Side-chain changes in a minibinder against an IrrE N-terminal-like domain protein from Methylophaga

A glutamate lying between two histidines, in the HExxH pattern typical of zinc metallopeptidases, marked the site on this IrrE N-terminal-like domain-containing protein from Methylophaga. A 70-residue minibinder was modelled against it. All structures were computed, and each effect reported here rests on a predicted interface, not on a measurement.

Target sequence: MDVLLQSLLVWALTLTGYDDPGYLPKIEAVSHETLAIKLCDSDYCTAVAYYDSQTETIFYDNRMDLKTNDGARGFLLHEMVHFLQDKNAEIKPEDMDCQSRIAIEHEAYRVQQFFLKEHQKDTFQIDMAVAVLPSLCAEEGETVK

Starting binder sequence: RTFEEVGMTEEQRKKFIRLMKEDIIERKKGYVSFNPAALIARALGIKVLELLKRQGIDSYFKEEDLEDFN

The predicted pose of the binder on its target:
Amino acid sequence: MDVLLQSLLVWALTLTGYDDPGYLPKIEAVSHETLAIKLCDSDYCTAVAYYDSQTETIFYDNRMDLKTNDGARGFLLHEMVHFLQDKNAEIKPEDMDCQSRIAIEHEAYRVQQFFLKEHQKDTFQIDMAVAVLPSLCAEEGETVK
Amino acid sequence: RTFEEVGMTEEQRKKFIRLMKEDIIERKKGYVSFNPAALIARALGIKVLELLKRQGIDSYFKEEDLEDFN
């Protein structure tokens, strides 16, 4: 696990340009139910991973196979970008305005997207997420070209 | 891929944007990764496995585990 986390940290540092904090976040596999209780207010929950700044821990759905699945590793890399963002942030994500929320997710998705392309994996779902990010703060009826 | 290549109507595209906004902006749960394929499938009104098969893409999960995302 530490070898994988160190590799993903190098990917994140290289693609973001953040300073190396000099240590790794913790990682913990959790059930889908645990993620749903913590992160979702309904029976429907699509969360797959979470970075907790208070404990500096990445939590991920225990059904993702990080040892063999580069798509799953891509989501772990997404959370590694959030770890670096946290170490460099002045404002907690809960207090960020809409544009700042988009910016942190855009950066993480772009790093994830690049990683998937370099491993010759399909990027479809990430491409779609990135494509709509500019629309999330727009008033109804505005269209991004 | 584009919204047209996925086969999203304008209304389905607006629903996908709404679902993304709810998860990323309105939920305010800090640093969370959501499964975008699940949101796309929900906007299209289909199951995640059906979307993945139509698009020929990797799900990151075993097929039996995808039910939680429908």
């Amino acid at each position: 696990m530490d070898v994988l986390l160190q590799s993903l940290l190098v990917w994140a540092l290289t693609l973001t340009g953040y300073d190396d904090p000099g240590y790794l976040p913790k990682i913990e596999a959790v059930s889908h139910e645990t993620l749903a209780i913590k992160l979702c207010d309904s029976d429907y929950c699509t969360a797959v991973a979470y970075y907790d700044s208070q404990t500096e821990t990445i939590f991920y759905d225990n059904r993702m196979d990080l040892k063999t699945n580069d798509g799953a590793r891509g989501f772990l890399l997404h959370e590694m970008v959030h770890f670096l963002q946290d170490k460099n942030a002045e404002i907690k994500p809960e207090d960020m305005d809409c544009q700042s929320r988009i910016a942190i997710e855009h950066e993480a998705y772009r790093v994830q997207q690049f990683f998937l392309k370099e491993h010759q994996k399909d990027t479809f779902q990430i491409d779609m997420a990135v494509a709509v990010l500019p629309s999330l703060c727009a008033e109804e009826g505005e269209t991004v070209k | 891929r584009t919204f047209e290549e996925v086969g999203m109507t304008e209304e389905q595209r607006k629903k996908f944007i709404r679902l993304m906004k709810e998860d990323i902006i309105e939920r305010k749960k800090g640093y969370v990764s959501f499964n975008p394929a699940a949101l796309i499938a929900r906007a299209l009104g289909i199951k995640v496995l059906e979307l993945l098969k139509r698009q020929g893409i990797d799900s990151y999960f075993k097929e039996e585990d995808l039910e939680d995302f429908n």

The binder's strand paired with the target's strand at V48–Y51, placing binder S33 beside that glutamate, E79. Its first two helices lay against the target helix running from F124 to L136. Changes always refer to the binder, and each candidate was made from, and compared with, the best design so far.

(1) Y31→T with N70→V was predicted to be deleterious. In the binder's strand, Y31 had touched target Y51, H82, D86, P93 and I104. Threonine kept the backbone pairing with Y51 but packed only against H82 and P93, suggesting a pocket left underfilled. The terminal V70 gained contact with target Y44.

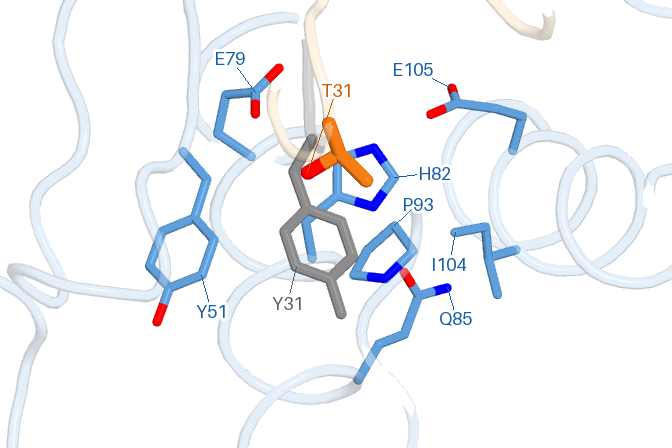
Y31→T near target Y51, H82, P93 and I104, with the old side chain gray, the new one orange and target residues blue. Throughout, dashed lines are the polar contacts of just the one model drawn; the text goes by what most predictions agree on, which may be fewer bonds.

(2) R1→K with F16→L was predicted to be neutral and was not kept. Lysine at the N-terminus still touched target F124 but lacked the salt bridge to D122. In the first helix, the smaller leucine held target V132 and lost M128. Neither lost contact appeared essential.

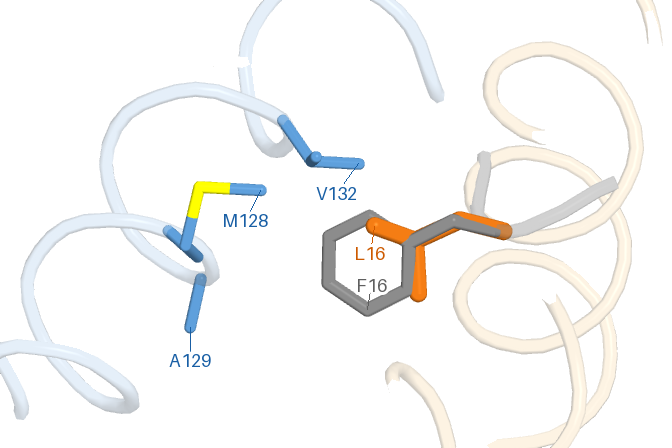
F16→L beside target M128, A129 and V132.

(3) I17→M with I25→T, both in the first helix, ranked lower. Methionine extended its reach from target V132 and S135 to L136 and E139. Threonine, however, gave up most of isoleucine's packing against target C98, R101 and L136, and the backbone hydrogen bond from binder G30 to R101 disappeared. Lost nonpolar cover may have outweighed the gain.

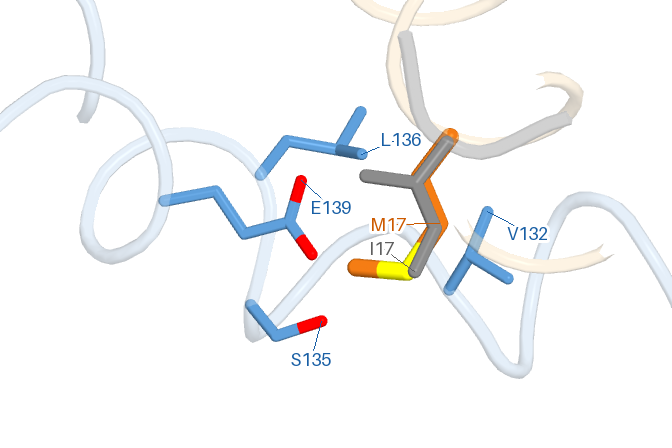
I17→M beside target V132, S135, L136 and E139.

(4) A37→T with F69→Q was expected to reduce affinity. At the start of the second helix, T37 lost the backbone hydrogen bond to target Q125. In the last helix, F69 had rested on target T46 and V48 and bonded through its backbone to Y44, whereas the polar glutamine made no lasting contact. Neighbouring binder D68 also released target H32 and R63, suggesting that the ring had anchored this end.

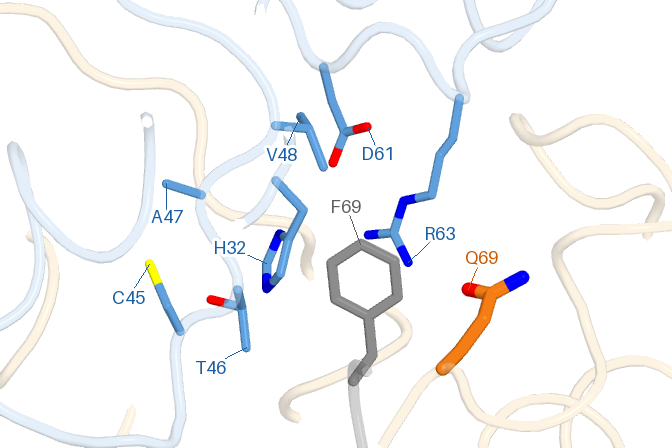
F69→Q near target H32, T46, V48 and R63.

(5) K21→R with I57→A was predicted to be beneficial, and both were carried forward. In the first helix, lysine had simply leaned on target L136. Arginine, with its several hydrogen-bond donors, engaged the backbone of S135, L136 and A138. In the binder's long loop, alanine kept target F124 while withdrawing from D122. Either the new bonds or relief of crowding could have helped.

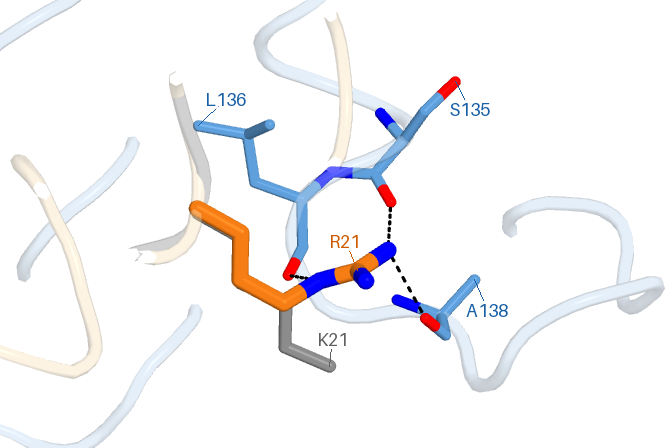
K21→R beside target S135, L136 and A138.

(6) N35→M with D68→S ranked higher and became the best design so far. Just after the strand, methionine preserved the backbone pairing with target T46 and the contact with V48, though not the packing on T46. In the last helix, serine stayed against target H32 and replaced a salt bridge to R63 with a hydrogen bond. Binder D58 gained backbone hydrogen bonds to target D122 and Q125, and binder Y60 gained one to N69, so the benefit may have come from a better-seated loop.

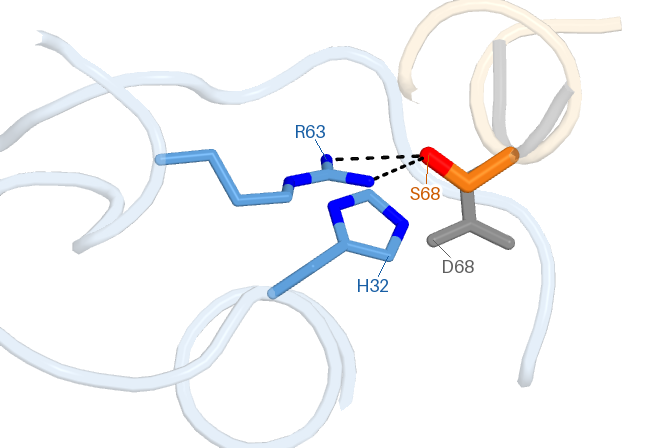
D68→S beside target H32 and R63.

(7) I24→L with F34→Y was predicted to be harmless but no improvement, and was set aside. Leucine in the first helix retained the backbone bond to target R101 and the contact with L136, adding E105. Tyrosine in the strand lay on target T46 and A47 as phenylalanine had, its hydroxyl finding no target partner.

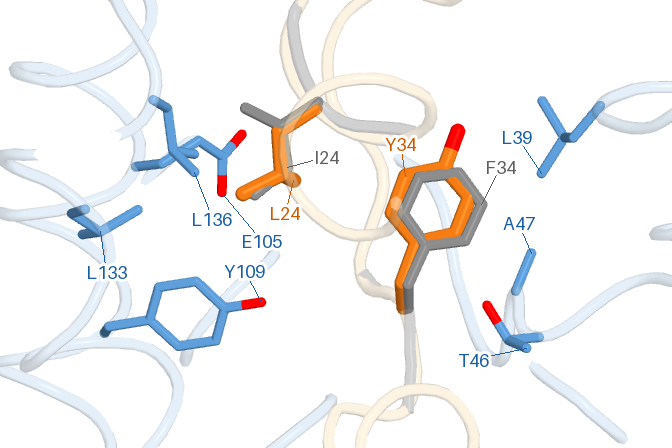
F34→Y and I24→L among target T46, A47, E105 and L136.

(8) For I40→T with Y60→F, the predicted effect was harmful. Threonine in the second helix lost target F124 and only grazed M128. Removing the hydroxyl from loop residue Y60 abolished its hydrogen bond to the target D122 backbone, and contacts with F75 and Q125 went too. Binder D58 also lost its salt bridge to target K121. Both changes plausibly loosened the grip around F124.

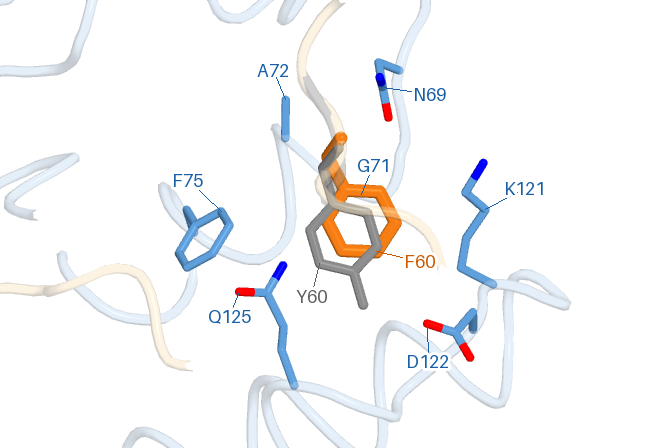
Y60→F among target G71, F75, K121, D122 and Q125.

(9) R27→K with F61→I ranked lower. Lysine at the end of the first helix scarcely reached target C40, on which arginine had rested. In the long loop, isoleucine kept target R63 and M64 but lost V48 and D61, probably because it could not span the surface covered by a flat ring.

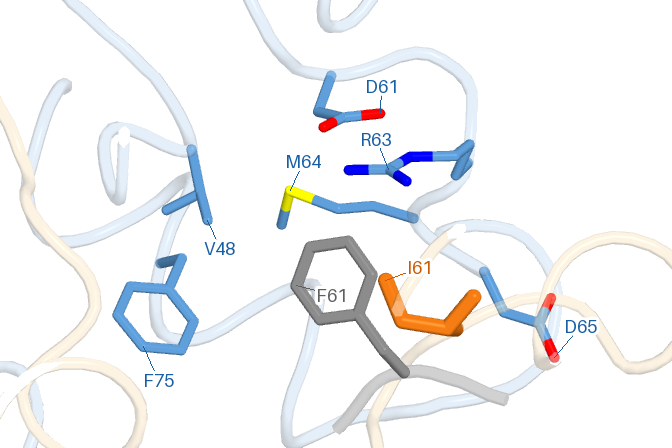
F61→I near target V48, D61, R63 and M64.

(10) Q55→S with S68→A was predicted to be strongly deleterious. Shortening Q55, in the third helix, removed most of its contact with target F124, which binder A57 also lost. A68 had no hydroxyl to offer target R63 and no longer touched H32. Two separate patches thus weakened together, which may explain the size of the drop.

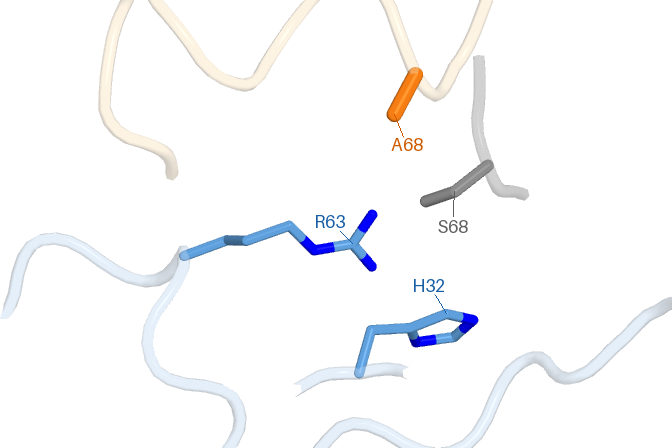
S68→A near target H32 and R63.

(11) Y31→I with S33→K, both in the strand, was expected to reduce affinity. Isoleucine held target H82 and I104 and added I91, but lost packing on Y51, D86 and P93. Lysine reached several further residues, including target F75, H78 and Y109, yet forfeited serine's hydrogen bonds to E79 and formed no salt bridge in return. A small hydroxyl seemed to suit this spot better than a long cation.

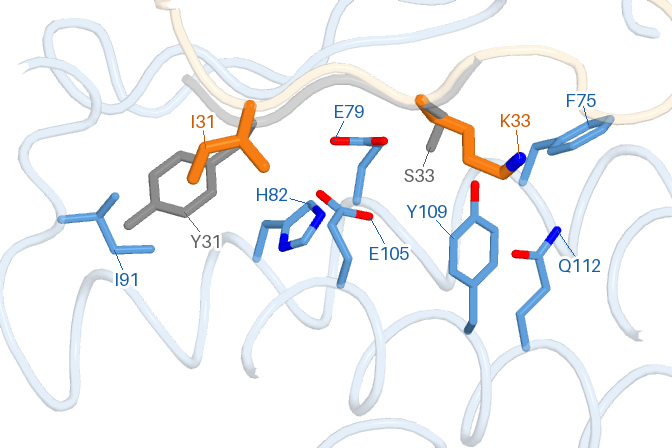
S33→K and Y31→I among target F75, E79, H82, I91 and Y109.

(12) F3→Y with A57→V was predicted to be harmful. Near the N-terminus, tyrosine kept target M128 and V132 but lost V144. Valine restored contact with target D122, while the backbone bond from binder D58 to target Q125 disappeared. The branched side chain may have displaced the loop.

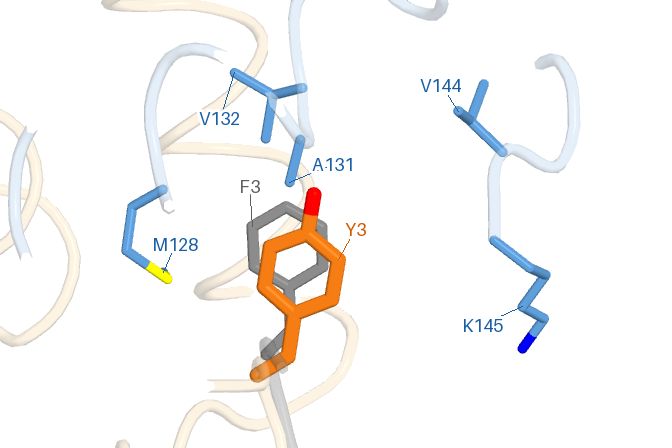
F3→Y near target M128, V132 and V144.

(13) I17→S with F61→L also ranked lower. The small, polar serine surrendered most of the first helix's hold on target V132 and S135 at this position. Leucine, like isoleucine in candidate 9, lost target V48 and D61, consistent with a preference for a ring at binder position 61.

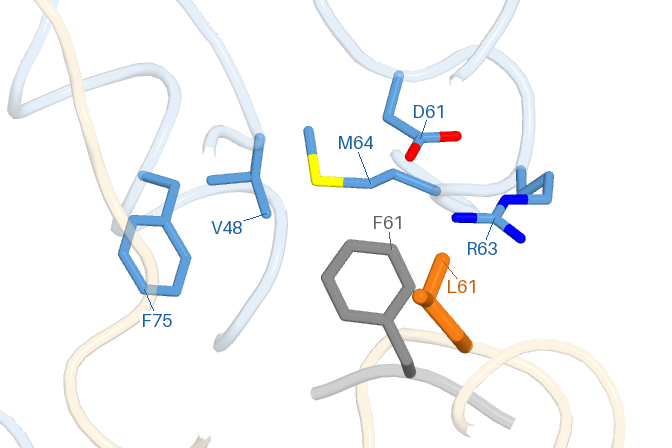
F61→L near target V48, D61, R63 and M64.

(14) K28→R with A57→I was predicted to be deleterious. In the loop before the strand, arginine turned a glancing contact with target E94 into a hydrogen bond to its backbone. Isoleucine, like valine, touched target D122, and binder D58 lost its backbone bonds to both D122 and Q125. This agreed with candidates 5 and 12 in favouring alanine, although position 57 was never changed alone.

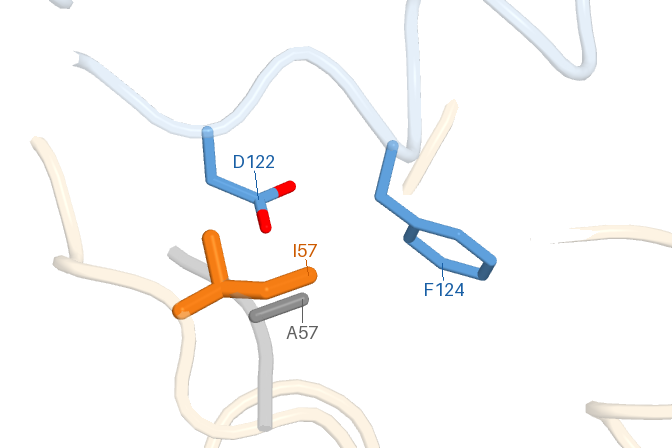
A57→I beside target D122 and F124.

(15) A reduction in affinity was expected from M20→E with S68→H. Glutamate in the first helix touched the same target residues as methionine, A129, V132 and L136, but brought a charge to that nonpolar patch, presumably at a desolvation cost. Histidine kept target H32 yet, like alanine, made no hydrogen bond to R63.

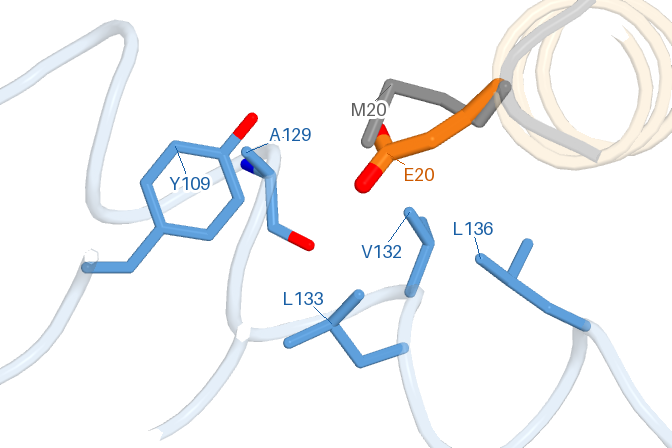
M20→E beside target A129, V132, L133 and L136.

(16) R13→Q with M35→V ranked lower. In the first helix, glutamine lost arginine's marginal contact with target V144. Valine kept the pairing with target T46 and the contact with V48, and added F75. These local contacts did not explain the result, although binder I25 lost target R101, and binder D58 its backbone bond to target D122.

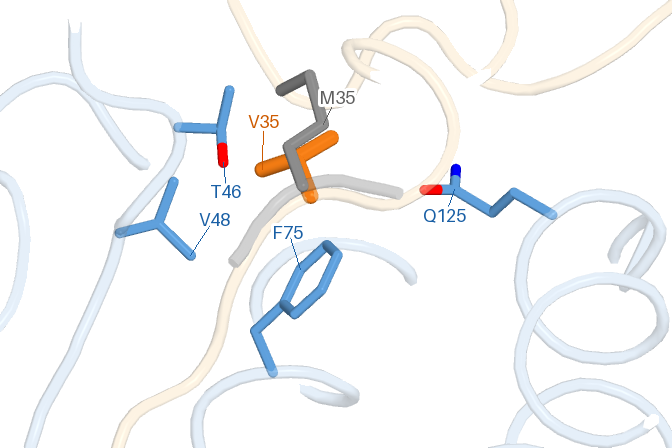
M35→V near target T46, V48, F75 and Q125.

The best design overall was candidate 6, carrying K21→R, N35→M, I57→A and D68→S. It ranked far higher than the start, and its interface was predicted with confidence.

Final binder sequence: RTFEEVGMTEEQRKKFIRLMREDIIERKKGYVSFMPAALIARALGIKVLELLKRQGADSYFKEEDLESFN

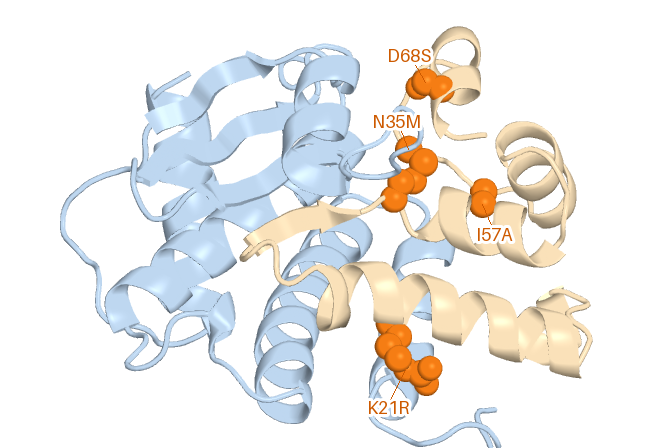
The whole final complex, with the target pale blue, the binder pale orange and side chains that differ from the start as orange spheres.

Because changes came in pairs, preferences at single positions remained inferences. The predictions favoured a binder strand paired with target V48–Y51, with tyrosine at binder position 31 beside target H82 and P93, and serine at 33 bonding to target E79. They favoured nonpolar side chains at binder 17, 20, 25 and 40 to cover the target's F124–L136 helix and nearby C98, with arginine at 21 reaching the backbone at that helix's end. Around target D122–Q125, the preferred binder residues were glutamine at 55, alanine at 57 and tyrosine at 60. Near target V48 and R63, they were methionine at 35, phenylalanine at 61 and 69, and serine at 68. The predictions argued against replacing these rings with aliphatic or polar side chains, putting polar groups on the nonpolar patches, adding bulk at binder 57, or giving up the hydrogen bonds to target E79, R63 and the D122 backbone.